Biochemist: The target is bacterial 2-amino-4-hydroxy-6-hydroxymethyldihydropteridine pyrophosphokinase: MPTAYINIGSNQGDRRANIARAVALIADTLNVKPQLSSAIESEPWGYNSDSPYLNIGLVFDTRLSPEALLDVLLSIERYISPASHRKPDGSYADRLIDIDLIAYGDTAIDMTLTPAGNSLTLPHPRMHLREFVLLPMLRLAPEWTHPVTGLTPADMLHQL

The starting minibinder is: MTKFEKLMYMILKEIEDGKIKNHEYLMNFLTILKAAAAASGDLSEENSQKFREIKRGIIKEEDLEELKKQLIELIESVLKDYNQ

Structure prediction before any mutation:
């Protein structure tokens, strides 16, 4: 049964409560008992924001396909953060929560569309750039190797 | 009450409270409902057919109130199967 590696971040409102709600909904919806990392505070990736992110790692085993899993994760994200509509000036409102599928066992997928039309690339194409992804993954899955590069989370952290 | 039942009643309450404002919201709840039913082992072929019909209706942007009614009926059917 494949192991899913998830990262959950929040930089708005009660960040701990938002993350806890996302974890509970994932666990209850998928009937899993996930392992959690400790929380990591970090700067937002690629954004010009005043609020730092709080991130955790989450791992669980699942029989869902990676496509179905991504669709569920994004549905939960959108449920928690329903204000995804554009502002009047055409920009997006900030989200309360970000849920990212980082890895799915040793699966490599080079850009496909899920049944719900979400874009899926595995492992996450920018995970190697993100300390807030790599630190939780090092704690939760130190022996995991990237199926394309052969690198562990520790290897990728050293390259930052 | 089980975590599965609590999740089903959460979705019913969102519908009752008028929180499903468009087809995108409806698709999000349908996706969560399908995953929860499958994870509990309670996804009969009859209910699977209803999931597919509602999904097609959402994609085609059929009448939202009729789709909400179909979703409620599906949740009730899933709960009936779960409690047997």
């Amino acid at each position: 049964m494949p192991t899913a590696y998830i990262n959950i971040g929040s930089n708005q409102g009660d960040r701990r409560a938002n993350i806890a709600r996302a974890v509970a909904l994932i666990a209850d919806t998928l009937n899993v008992k996930p392992q959690l990392s400790s929380a990591i505070e970090s700067e937002p990736w690629g954004y010009n924001s005043d609020s730092p992110y709080l991130n955790i790692g989450l791992v669980f085993d699942t029989r869902l396909s990676p496509e179905a899993l991504l669709d569920v994760l994004l549905s939960i994200e959108r449920y928690i953060s329903p204000a995804s509509h554009r502002k009047p000036d055409g920009s997006y409102a900030d989200r309360l929560i970000d849920i990212d599928l980082i890895a799915y066992g040793d699966t490599a997928i080079d850009m496909t569309l899920t049944p719900a039309g979400n874009s899926l690339t595995l492992p996450h194409p920018r995970m190697h750039l993100r300390e807030f992804v790599l630190l939780p993954m090092l704690r939760l899955a130190p022996e995991w190797t990237h199926p394309v590069t052969g690198l562990t989370p520790a290897d990728m952290l050293h390259q930052l | 009450m089980t975590k599965f039942e609590k999740l089903m009643y959460m979705i019913l309450k969102e519908i009752e409270d008028g929180k499903i404002k468009n087809h995108e919201y409806l698709m999000n709840f349908l996706t969560i409902l399908k995953a929860a039913a499958a994870a509990s082992g309670d996804l009969s072929e009859e209910n699977s057919q209803k999931f597919r019909e509602i999904k097609r209706g959402i994609i085609k942007e059929e009448d939202l109130e009729e789709l909400k009614k179909q979703l409620i009926e599906l949740i009730e059917s899933v709960l009936k199967d779960y409690n047997q």

Structural biologist: Every structure and outcome here is computed, and none is confirmed by experiment.

Biochemist: How does mutating the binder's alanine 39 to glutamine affect binding?

Structural biologist: Predicted binding suffers. On helix 2, either side chain meets target Leu30, but binder Ala36 loses target Thr29 while binder Leu7 gains target Asp28. A longer, polar residue may fit poorly against leucine.

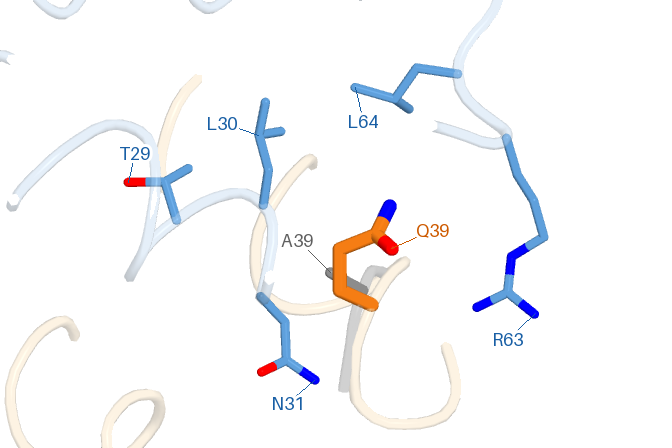
Alanine 39 to glutamine near target Thr29 and Leu30, with the old side chain gray, the new orange and target residues blue. Dashes in these pictures mark polar contacts in a single prediction; the text follows the consensus of the predictions, so the two can differ.

Biochemist: Does threonine 31 to tyrosine make a stronger partner than the parent?

Structural biologist: No, a weaker one is predicted. Threonine rests against target Asp71, Val72 and Ser75. Tyrosine trades these for target Ala116, and binder Asn28 loses target Arg78. The ring is probably too bulky here.

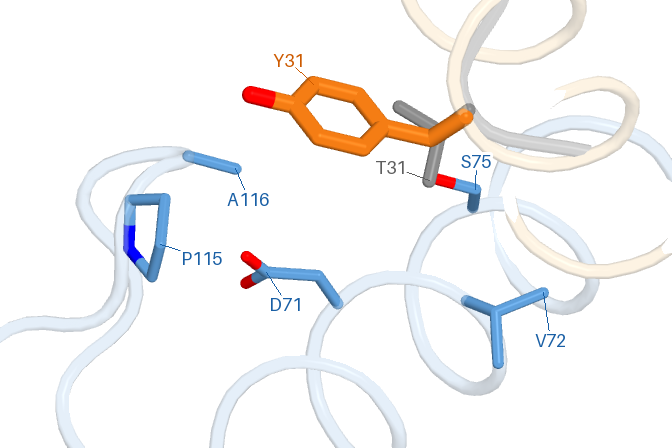
Threonine 31 to tyrosine, with target Asp71, Val72, Ser75 and Ala116.

Biochemist: Is combining lysine 3 to arginine, leucine 7 to serine and isoleucine 32 to valine an upgrade or a downgrade?

Structural biologist: A large predicted downgrade, with no reliable binding arrangement. In the parent, Lys3 meets target Asp28, while Leu7 and Ile32 share target Thr29. Shrinking both hydrophobic residues may undermine that patch.

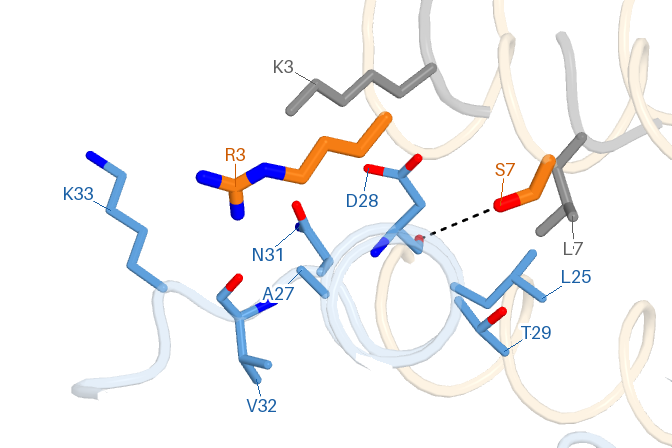
Lysine 3 to arginine and leucine 7 to serine, near target Asp28 and Thr29.

Biochemist: Rate isoleucine 32 to valine alone.

Structural biologist: Most likely very harmful; again the binder cannot be placed with confidence. Its Ile32 spans target Thr29, Ser75 and Ile76, and valine, one carbon smaller, presumably underfills that space. This could suffice to explain the previous design.

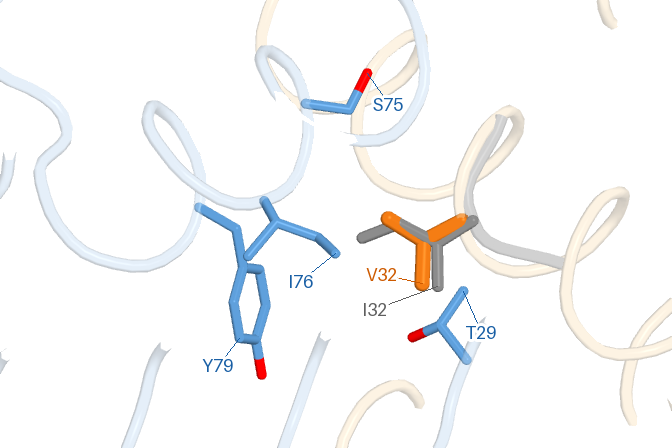
Isoleucine 32 to valine among target Thr29, Ser75 and Ile76.

Biochemist: What is the effect of glutamate 14 to aspartate, asparagine 28 to lysine and serine 48 to glutamate?

Structural biologist: Predicted binding is essentially unaltered, so the parent stays. Binder Asp14 keeps the hydrogen bond to target Tyr79 but loses the packing. Binder Lys28 still meets target Ser75 and Arg78, and position 48 stays off the interface. A new salt bridge between binder Glu24 and target Arg78 brings no net gain.

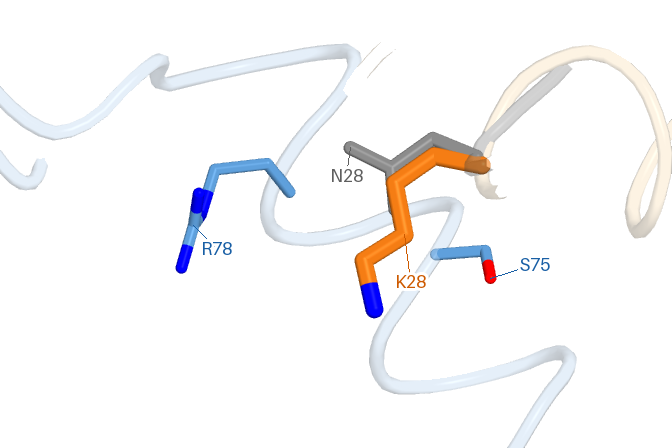
Asparagine 28 to lysine beside target Ser75 and Arg78.

Biochemist: Do lysine 3 to methionine, asparagine 28 to aspartate and alanine 39 to lysine give a stronger partner?

Structural biologist: No, a far weaker one is predicted, and it sits differently. Binder residue 3 moves from target Asp28 to Ser75 and Arg78, residue 39 leaves target Leu30 for Leu25, Thr29 and Tyr79, and residue 28 pairs with target Arg63. No single mutation can be blamed.

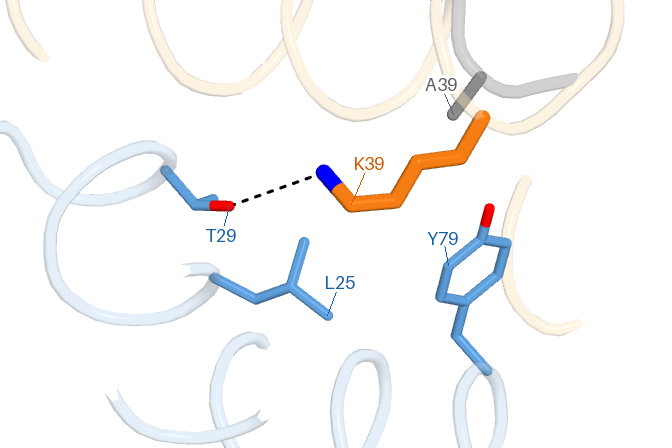
Alanine 39 to lysine near target Leu25, Thr29 and Tyr79, with the parent laid onto the new pose.

Biochemist: Upgrade or downgrade: leucine 7 to alanine, glutamate 24 to alanine and alanine 35 to glutamate?

Structural biologist: A steep predicted downgrade, without a dependable pose. The parent's Leu7 meets target Thr29, its Glu24 grazes target Arg78, and its Ala35 sits against target Val72. Lost packing or a charge pressed against valine could be responsible.

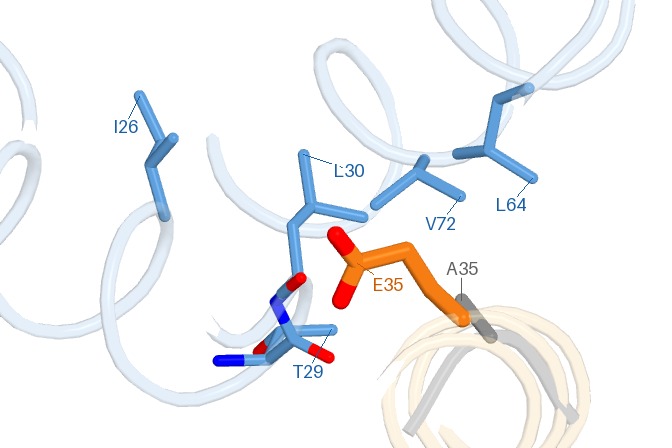
Alanine 35 to glutamate near target Leu30 and Val72, laid onto the parent's pose.

Biochemist: How do you rate serine 40 to tyrosine?

Structural biologist: Highly beneficial in the prediction, and this design becomes the parent. Serine makes no lasting contact, whereas tyrosine lies against target Asp28 and Asn31 and hydrogen bonds to that aspartate's backbone. Its length apparently bridges a gap. Binder Asn28 also gains a hydrogen bond to target Ser75.

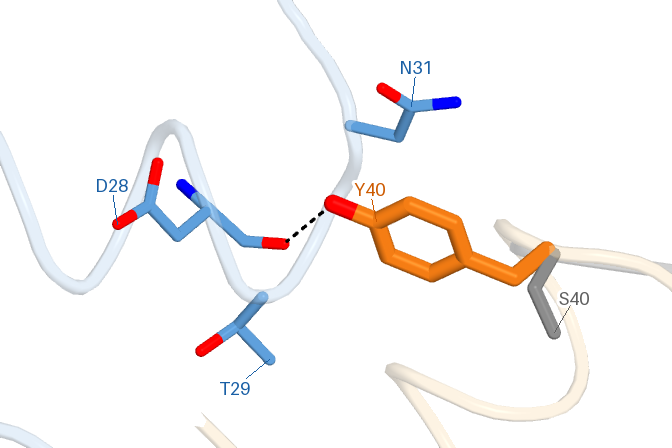
Serine 40 to tyrosine beside target Asp28 and Asn31.

Biochemist: Characterise leucine 7 to isoleucine, phenylalanine 29 to aspartate and alanine 36 to methionine.

Structural biologist: Predicted binding suffers badly, and the placement becomes uncertain. The parent's Phe29 leans on target Tyr79, with its Leu7 and Ala36 near target Thr29. Aspartate may suit the ring poorly, and methionine may crowd the threonine, but the effects are not separated.

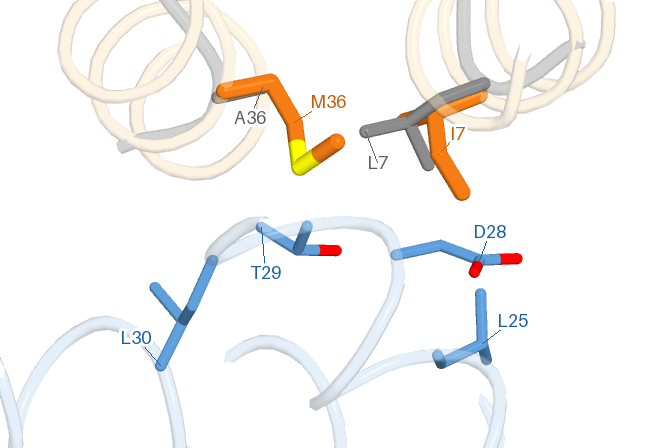
Leucine 7 to isoleucine and alanine 36 to methionine around target Thr29, laid onto the parent's pose.

Biochemist: Is the partner stronger with tyrosine 25 to glutamate, asparagine 28 to aspartate and glutamate 61 to glycine?

Structural biologist: No, it is predicted to be equivalent. Binder residue 25 loses target Pro82, while binder Asp28 adds a salt bridge to target Arg78, perhaps compensating. Loop position 61 has no lasting contact either way.

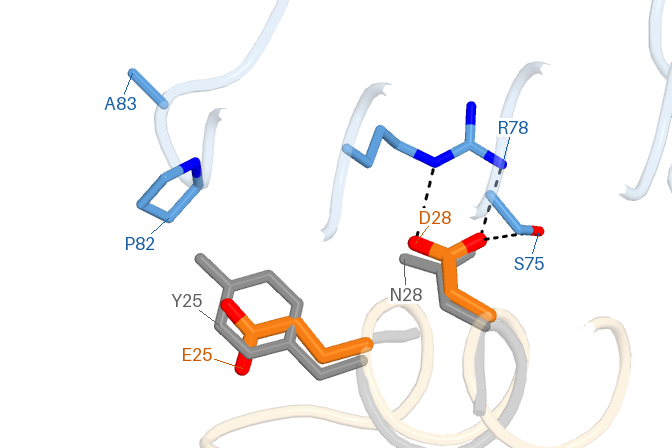
Asparagine 28 to aspartate and tyrosine 25 to glutamate, near target Arg78 and Pro82.

Biochemist: Are alanine 36 to tyrosine, alanine 39 to tyrosine and tyrosine 40 to threonine an upgrade or a downgrade?

Structural biologist: A severe predicted downgrade, leaving no trustworthy pose. Rings replace small residues facing target Thr29 and Leu30, probably crowding them, and threonine may fall short of the target's Asp28 backbone.

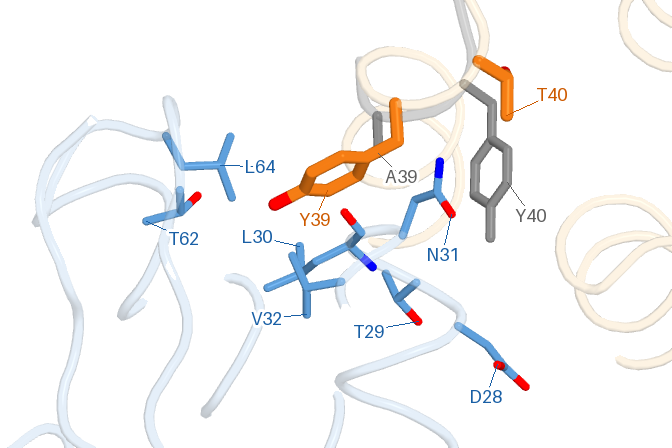
Alanine 39 to tyrosine and tyrosine 40 to threonine near target Asp28 and Leu30, laid onto the parent's pose.

Biochemist: Rate glutamate 14 to aspartate, tyrosine 25 to glutamate and phenylalanine 29 to leucine.

Structural biologist: Beneficial, by prediction, and all three carry forward into a new parent. Binder Asp14 and Leu29 preserve the contacts with target Tyr79, which binder Ile32 now joins. Binder Glu25 keeps target Pro82 and adds a hydrogen bond to target Ser84. Leucine may let the helices settle closer, though its contribution is not isolated.

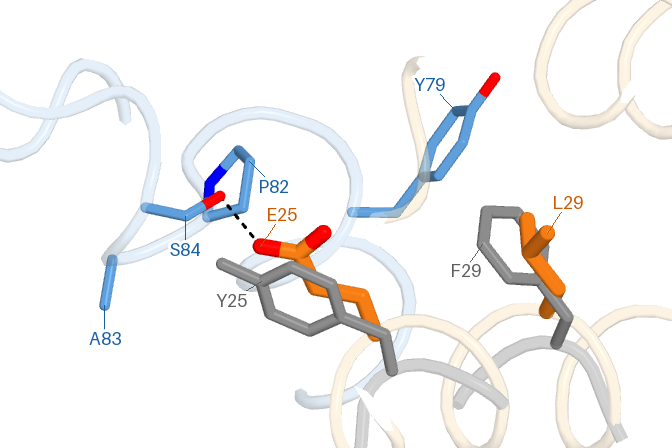
Tyrosine 25 to glutamate and phenylalanine 29 to leucine, with target Tyr79, Pro82 and Ser84.

Biochemist: What do lysine 3 to arginine, leucine 12 to isoleucine and tyrosine 40 to asparagine do?

Structural biologist: Computed binding hardly changes. Binder Asn40 loses tyrosine's hydrogen bond, and position 12 stays off the interface. Binder Arg3 may compensate, adding a salt bridge to target Asp28 and hydrogen bonds to target Asn31 and the Ala27 and Val32 backbones.

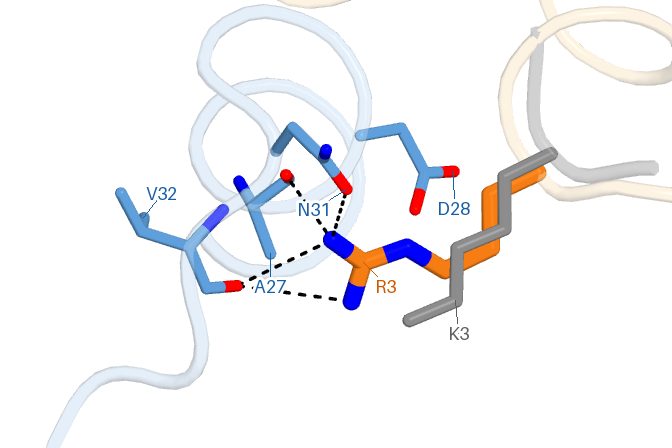
Lysine 3 to arginine among target Ala27, Asp28, Asn31 and Val32.

Biochemist: Do lysine 21 to aspartate, asparagine 28 to alanine and tyrosine 40 to asparagine make a stronger partner?

Structural biologist: No, an equivalent one is predicted. Binder loop residue 21 loses target Ser84, binder Ala28 retains target Ser75 and Arg78, and binder Asn40 only brushes target Asp28 and Asn31. The contacts do not clearly explain why losing tyrosine is tolerated.

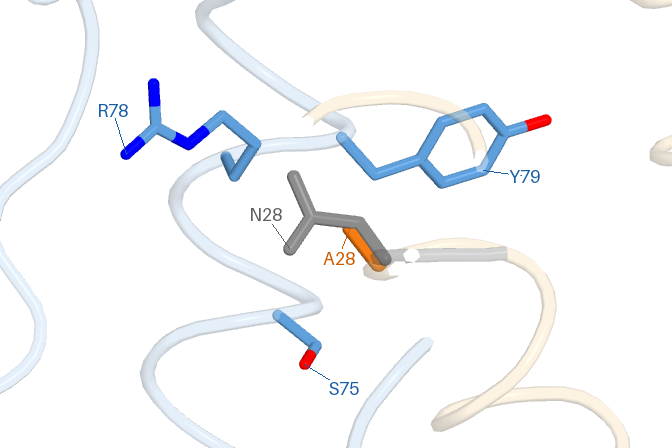
Asparagine 28 to alanine beside target Ser75 and Arg78.

Biochemist: Upgrade or downgrade: glutamate 25 to threonine, methionine 27 to leucine and asparagine 28 to aspartate?

Structural biologist: Neither; a predicted sideways move. Binder Asp28 adds a hydrogen bond to target Ser75 and a salt bridge to target Arg78. Possibly offsetting this, binder Thr25 swaps target Pro82 and Ser84 for Tyr79, and binder Met10 loses target Leu25 and Tyr79. Position 27 remains uninvolved.

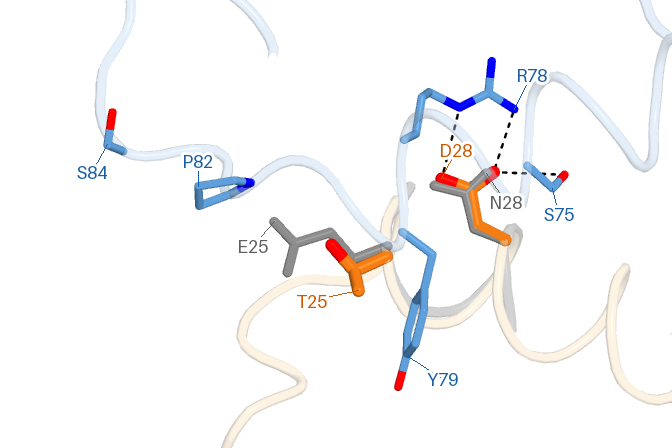
Asparagine 28 to aspartate and glutamate 25 to threonine, near target Arg78, Tyr79 and Ser84.

Biochemist: How does asparagine 28 to serine rate?

Structural biologist: Most likely neutral for predicted binding. Serine keeps target Ser75 but loses Arg78, while binder Thr31 regains target Asp71. That arginine contact seems dispensable.

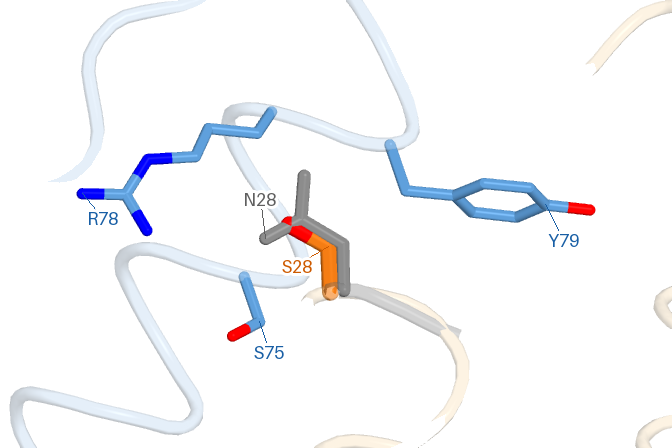
Asparagine 28 to serine near target Ser75 and Arg78.

Biochemist: Which design is best overall?

Structural biologist: The one carrying glutamate 14 to aspartate, tyrosine 25 to glutamate, phenylalanine 29 to leucine and serine 40 to tyrosine, predicted to bind far better than the start: MTKFEKLMYMILKDIEDGKIKNHEELMNLLTILKAAAAAYGDLSEENSQKFREIKRGIIKEEDLEELKKQLIELIESVLKDYNQ

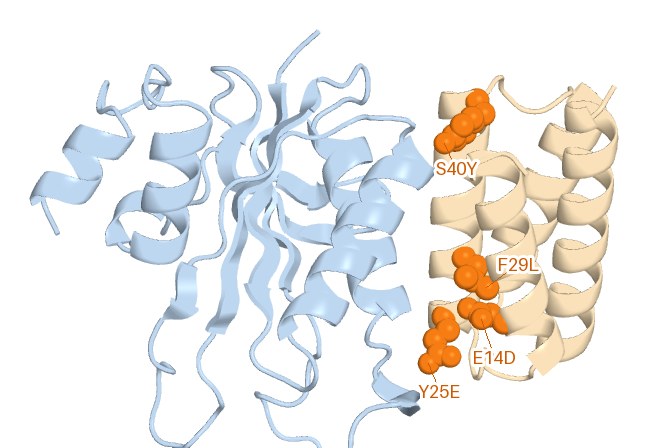
The final complex, with the target pale blue, the binder pale orange and side chains differing from the start as orange spheres.

Biochemist: What does this target want from a binder?

Structural biologist: The predictions favor a closely fitting helix 2, with isoleucine at 32 against target Ser75, Ile76 and Tyr79, and compact threonine at 31. Tyrosine at 40, reaching target Asp28 and Asn31, gives the clearest gain, although asparagine is tolerated in some combinations.

Around target Tyr79 and the following residues, they favor binder Asp14, Glu25 and hydrophobic Leu29 as a set. Binder position 28 is permissive, and designs adding salt bridges show no net gain.

They disfavor valine at 32, tyrosine at 31 and glutamine at 39. Keeping the binder's Leu7 and its small Ala35 and Ala36 also looks prudent, though that evidence comes only from combined mutations.